Student: Which surface of the target does this minibinder cover?

Tutor: A mostly helical patch, with hydrophobic side chains bordered by polar and charged ones, on a rosid clathrin heavy chain linker core motif domain-containing protein. All structures and outcomes here are computed predictions, plausible but not confirmed by measurement.

Student: Here is the target: MVVVQSNNVSTVNEALNEIHVEEEDYDRLRESIDLHHNFDQIGLAQKIEKHEMLEMRRVAAYIYKKEGKWKHSIVLSKKDKIYKDAMETVSQSGDRELLRSCLFTSLNRERRNALHRASLFVMT

And the starting binder, our initial working design: MLELLVNLLIFIARNFVGDERAARRAQYYYNEIMGNPYSNRKQAEGLRMLISIAEELKRRVSKSYVKYGLNVVITLLRQALEEVEAHN

Folding the sequences together gives this model.
Amino acid sequence: MVVVQSNNVSTVNEALNEIHVEEEDYDRLRESIDLHHNFDQIGLAQKIEKHEMLEMRRVAAYIYKKEGKWKHSIVLSKKDKIYKDAMETVSQSGDRELLRSCLFTSLNRERRNALHRASLFVMT
Amino acid sequence: MLELLVNLLIFIARNFVGDERAARRAQYYYNEIMGNPYSNRKQAEGLRMLISIAEELKRRVSKSYVKYGLNVVITLLRQALEEVEAHN
């Protein structure tokens, strides 16, 4: 009977995810993240959060949200100006201080954007 | 665990080499290993065949990160082979 330890499972999943990152295959990467939980997900997010491709940075924000790192996920979404995703993450967190902060930020941006013809929560 | 290794091997065979025959051989030897849980000899042979497939694919890929993935597969398959042979 072949016996393999759990840290070997993490190593295999990490090798697969590295291939997906290097291939810029964000769809397969997202699928792998959803299917396999035995690997360092925060480490992966830290690696790709500054990736030049938006879609890879969206995967990082997704990981942080899934792992309960609400502020990190919100900051990434706001940095990329995807305010709909930031507000959805705030809502999922249930954190009143985050909600209040994001509402005030959104209101201030709406006032500035009204002077520059921009909109709140229309980003997709 | 062996399933994850073989799935990674098959994934690389299909997507980076385009070698469906290698993918089917990898599946076949995985099934032979799992179908013979009390035969260390058959498990060792299956593992040697999987290592051979992985080494051939490694010679044919050029992307370093795919080679690293195959090195992970080979290393862990060799570990499994050592464990099986130690019980012979």
């Amino acid at each position: 009977m072949v016996v393999v330890q759990s840290n070997n499972v993490s190593t295999v999943n990490e090798a697969l995810n590295e291939i997906h990152v290097e291939e810029e295959d964000y769809d397969r990467l997202r699928e792998s993240i959803d299917l396999h939980h035995n690997f360092d997900q925060i480490g992966l997010a830290q690696k790709i959060e500054k990736h030049e491709m938006l879609e890879m940075r969206r995967v990082a924000a997704y990981i942080y949200k899934k792992e309960g790192k609400w502020k990190h996920s919100i900051v990434l979404s706001k940095k990329d100006k995807i305010y709909k995703d930031a507000m959805e993450t705030v809502s999922q967190s249930g954190d009143r201080e985050l909600l209040r902060s994001c509402l005030f930020t959104s209101l201030n941006r709406e006032r500035r954007n009204a002077l520059h013809r921009a909109s709140l929560f229309v980003m997709t | 665990m062996l399933e994850l290794l073989v799935n990674l091997l098959i994934f690389i065979a299909r997507n980076f080499v385009g070698d469906e025959r290698a993918a089917r051989r990898a599946q076949y030897y995985y099934n032979e290993i799992m179908g013979n849980p009390y035969s260390n000899r058959k498990q060792a042979e299956g593992l040697r065949m999987l290592i051979s497939i992985a080494e051939e694919l490694k010679r044919r890929v050029s992307k370093s990160y795919v080679k690293y993935g195959l090195n992970v597969v080979i290393t862990l398959l060799r570990q499994a082979l050592e464990e099986v042979e130690a019980h012979n």

The first trial is L76I. In binder helix 4, L76 rests against target N8. What happens?

Tutor: The change is expected to reduce affinity greatly, and no reliable binding arrangement emerges. Isoleucine branches nearer the backbone than leucine, which may suit this helical site poorly.

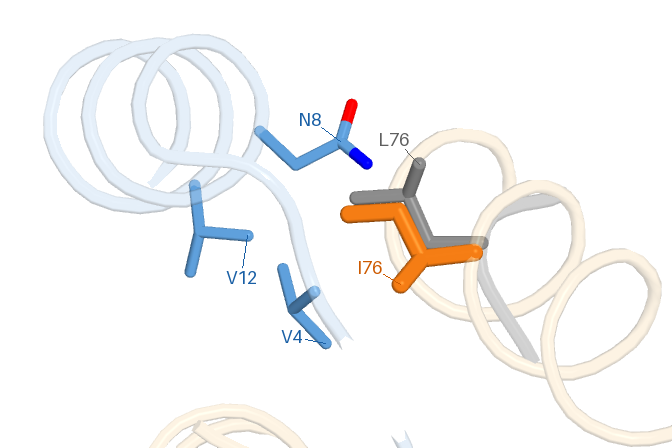
L76I near target V4, N8 and V12, with the old side chain gray, the new one orange and target residues blue. These views use one predicted model apiece and draw its polar contacts as dashes; the discussion ignores those that don't recur across predictions.

Student: What about L5I/F11M/E83V? Binder L5 touches target V12, F11 meets target L16, H20 and R28, and E83 grazes target V3.

Tutor: A large reduction in affinity is expected, with the binder's placement uncertain. Losing the broad aromatic ring could matter, but these changes cannot be judged separately.

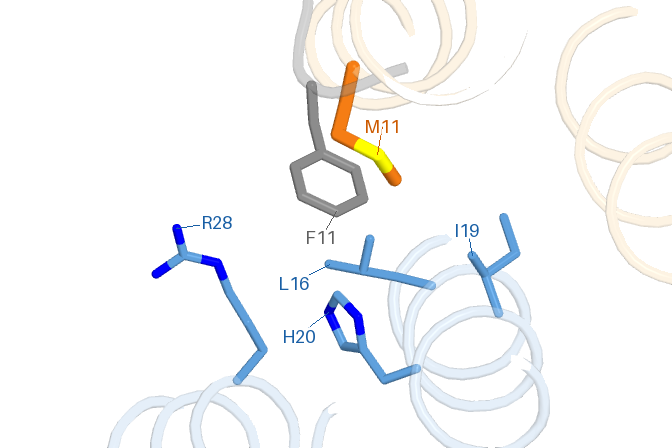
F11M beside target L16, I19, H20 and R28.

Student: And V72I? Binder V72 nestles against target T11, V12 and A15.

Tutor: That is expected to reduce affinity. The new contacts are unresolved, though the site may lack room for an extra carbon.

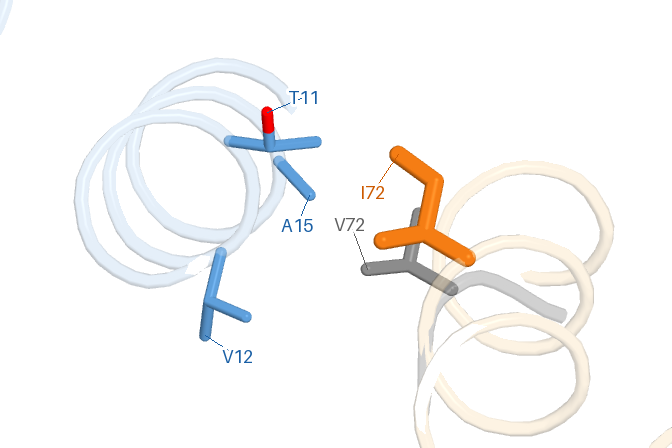
V72I with target T11, V12 and A15.

Student: In Q43E/Y65R/V72R, that valine changes along with binder Q43, which hydrogen-bonds to the backbone of target M1, and Y65, which lies against target I19, E22 and E23 and hydrogen-bonds to E23.

Tutor: Together they are expected to reduce affinity sharply, leaving no dependable complex. Arginine might seem suited to the glutamates, but placing charge on the neighboring hydrophobic surface could be costly. No single change can be blamed.

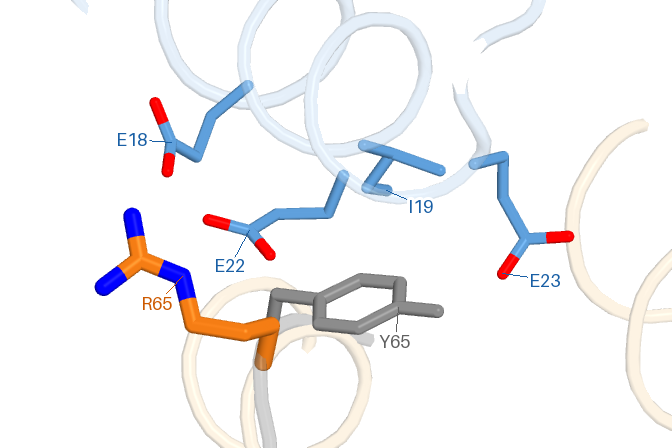
Y65R laid onto the earlier pose, near target E18, I19, E22 and E23.

Student: How does M1Q/L5E/V66F fare? Binder M1 touches target V4, N8 and V9, L5 covers target V12, and V66 has no consistent contact.

Tutor: Affinity is expected to be much reduced, and where the binder sits is unclear. A glutamate facing target V12 is one possible cause among several.

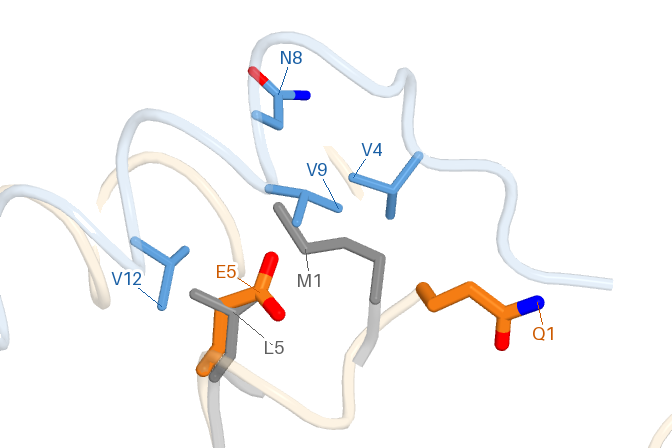
M1Q and L5E overlaid on the earlier pose, with target V4, N8, V9 and V12.

Student: E83K reverses a charge in binder helix 4, where the glutamate only brushes target V3.

Tutor: It is expected to reduce affinity substantially, with no trustworthy placement. So faint a contact does not explain the loss.

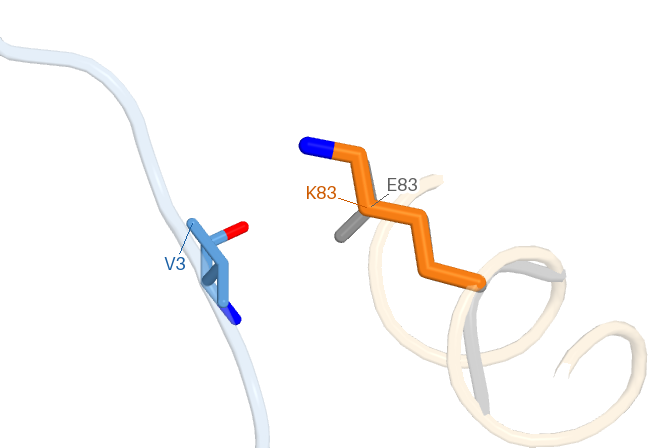
E83K on the earlier pose, beside target V3.

Student: What of L8W? In binder helix 1, L8 leans on target L16.

Tutor: Expect greatly reduced affinity and no clear bound arrangement. Tryptophan is hydrophobic too, but probably too bulky for this space.

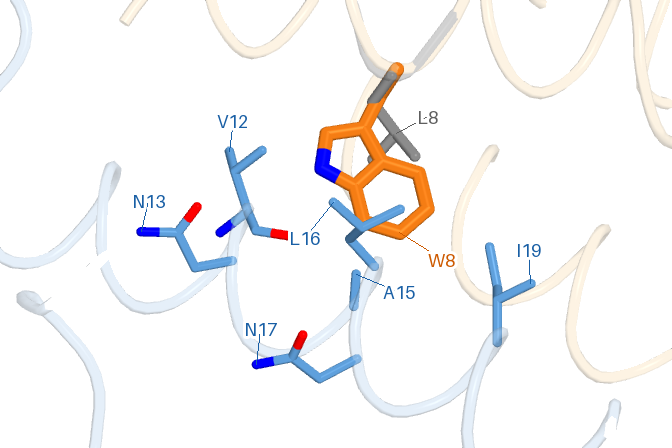
L8W placed on the earlier pose, among target residues including V12, A15, L16 and I19.

Student: A turn away, binder L4 contacts target V9. What does L4H do?

Tutor: A steep reduction in affinity is predicted, without reliable new contacts. The polar ring likely matches valine less well than leucine does.

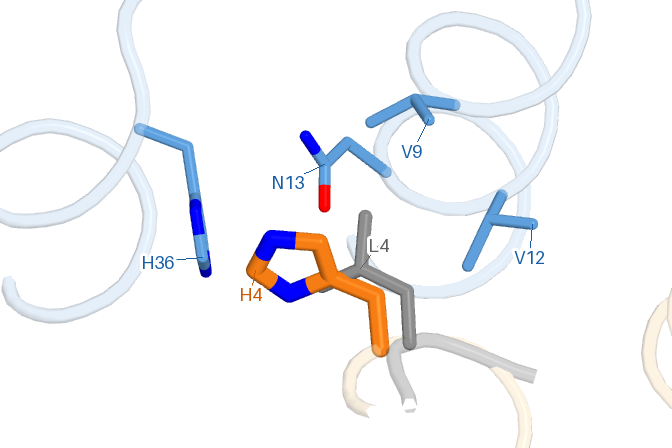
L4H near target V9, V12, N13 and H36.

Student: And M1S alone, replacing the binder methionine that lies against target V4, N8 and V9?

Tutor: It is expected to reduce affinity strongly, and the binder finds no convincing position. Serine may be too short and polar to cover those valines.

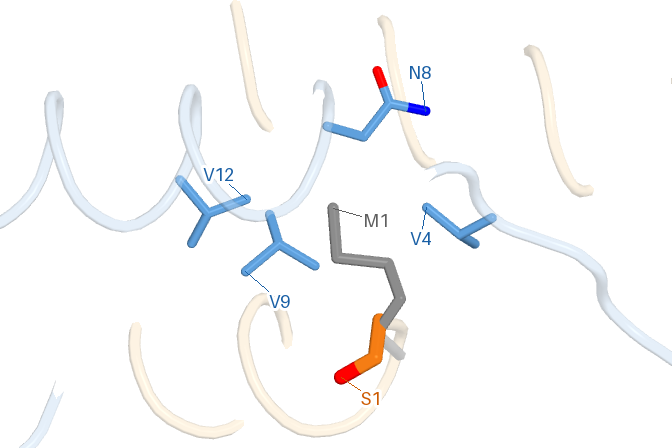
M1S superimposed on the earlier pose, with target V4, N8, V9 and V12.

Student: L8R returns to the binder leucine facing target L16.

Tutor: Much reduced affinity is expected, with the complex ill defined. Burying a charge is generally costly, and taken with L8W, this suggests the site prefers a moderately sized nonpolar side chain.

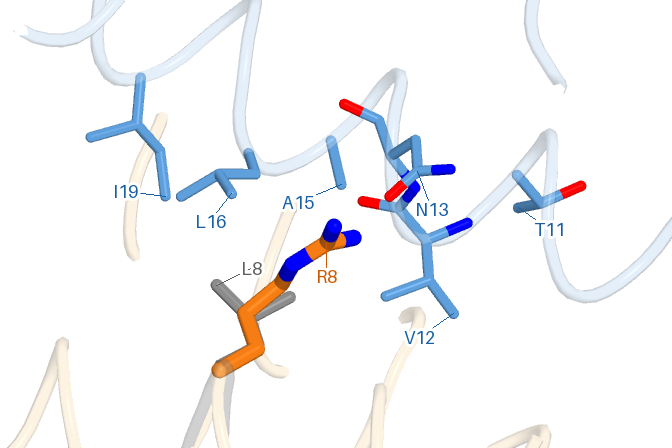
L8R laid onto the earlier pose, near target residues including V12, A15 and L16.

Student: What about Y68H? In binder helix 4, Y68 makes no consistent target contact.

Tutor: This is expected to enhance affinity, so it enters the working design. H68 lightly brushes target A15 and E18, while binder Q43 loses its hydrogen bond to the target backbone. A smaller ring may sit more comfortably at this edge, though the contacts hardly establish that.

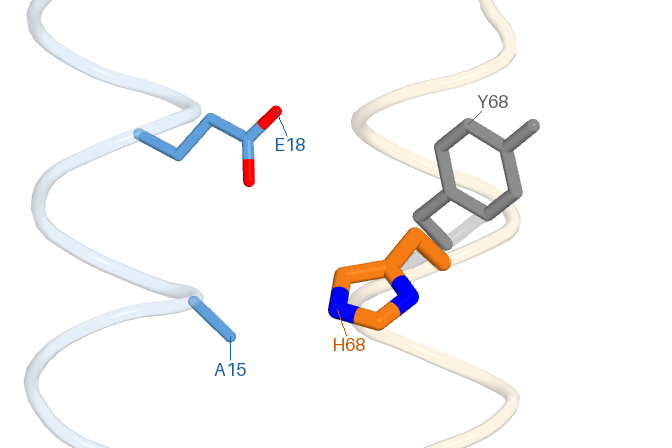
Y68H beside target A15 and E18.

Student: On that background comes M1N/F11D/L76Y. Binder M1 now touches target N8 and V9, F11 covers target L16, H20 and R28, and L76 meets target N8.

Tutor: The combination is expected to reduce affinity severely, and yields no credible arrangement. Aspartate could in principle pair with target R28, but cannot replace an aromatic surface. Either accompanying change might also contribute.

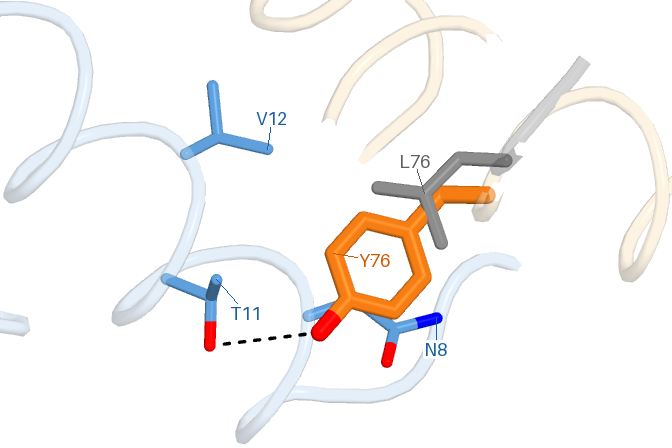
L76Y with target N8, T11 and V12.

Student: K63N replaces a binder loop lysine that forms a salt bridge with target E23.

Tutor: Predicted affinity is about unchanged, and the working design keeps K63. The binder sits differently, with N63 just reaching target V9, so this does not show that the bridge is dispensable in the original arrangement.

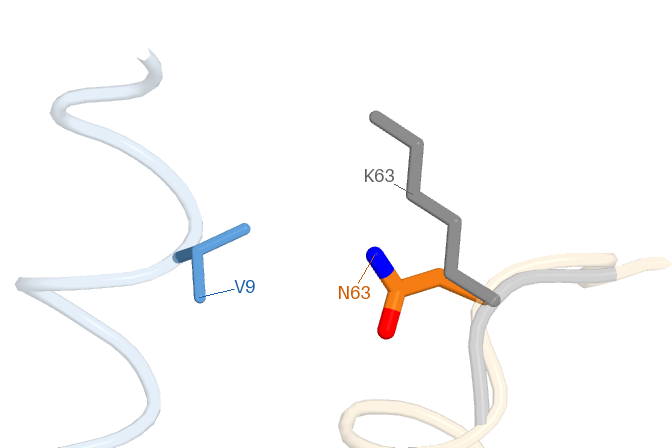
K63N near target V9, with the old binder laid onto the new pose.

Student: How about G69V, where the glycine in binder helix 4 skims target A15?

Tutor: Affinity is expected to be reduced greatly, with no settled placement. Glycine may allow a close approach between helices that valine obstructs.

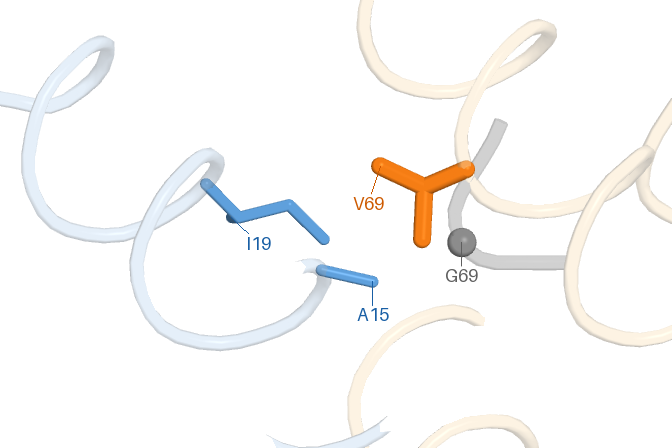
G69V beside target A15 and I19.

Student: V72I comes up again, now with H68 present and the valine touching target T11 and V12.

Tutor: Here it is expected to reduce affinity by a wide margin. I72 keeps contact with target T11 but loses V12. Both backgrounds suggest that valine's size fits better.

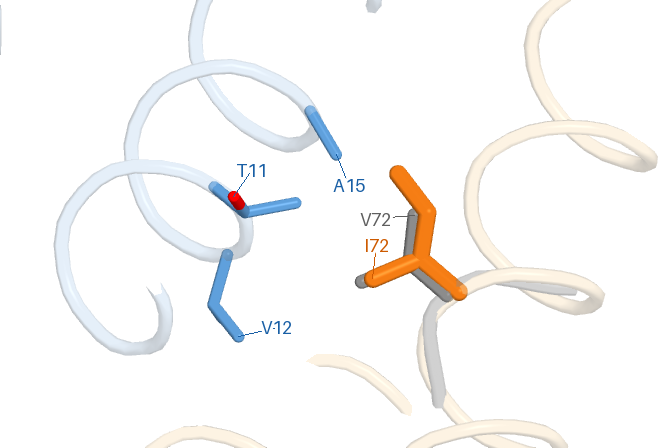
V72I alongside target T11, V12 and A15.

Student: And L47Y? In binder helix 3, L47 has no lasting contact with the target.

Tutor: Enhanced affinity is expected, and Y47 joins H68 in the working design. The tyrosine has no lasting contact either, so the interface offers no explanation. It might influence how the binder's own helices pack.

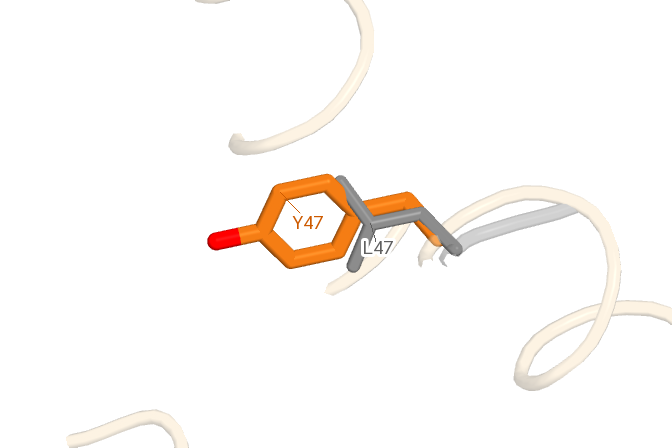
L47Y, with no target residue close enough to draw.

Student: What does L77T/R78K/A80L do? In the working design, none of these helix 4 residues consistently touches the target.

Tutor: The set is expected to enhance affinity and is carried forward. The replacements gain no regular target contact, and binder M1 loses its contact with target V9. That leaves the gain unexplained, with no change individually credited.

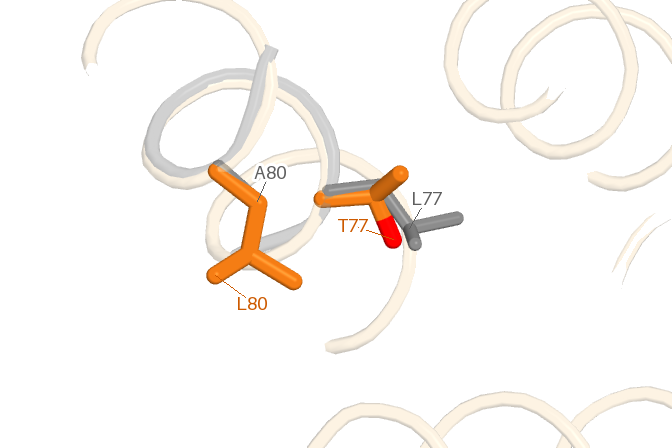
A80L and L77T, with no target residue near enough to show.

Student: Which design ranks best overall?

Tutor: The one carrying L47Y/Y68H/L77T/R78K/A80L, which has a confidently predicted interface and is expected to have greatly enhanced affinity over the start: MLELLVNLLIFIARNFVGDERAARRAQYYYNEIMGNPYSNRKQAEGYRMLISIAEELKRRVSKSYVKHGLNVVITLTKQLLEEVEAHN

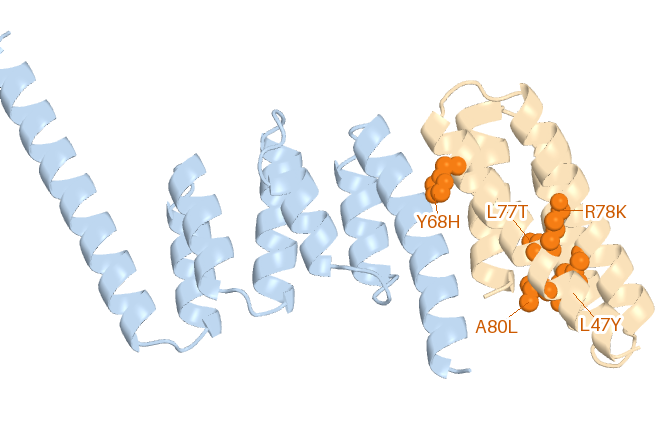
The whole final complex, with the target pale blue, the binder pale orange and side chains differing from the start as orange spheres.

Student: So what does this target want from a binder?

Tutor: The predictions favor a closely fitted hydrophobic face. On binder helix 1, L4, L5, L8 and I12 meet target V9, V12, L16 and I19 respectively. Aromatic F11 covers target L16, H20 and R28, and F16 lies against target I19 and E23. Binder M1 and L76 supply nonpolar contact with target N8, while helix 4 favors small residues at G69 and V72.

Polar partners line the edge: binder N15 hydrogen-bonds to target R28, and target E23 takes a salt bridge from K63 and a hydrogen bond from Y65, whose ring also covers target I19.

The predictions argue against extra bulk at binder positions 8, 69 and 72, polar or charged replacements on the hydrophobic face, isoleucine at 76 and lysine at 83. They favor preserving that face and varying positions beside or away from it.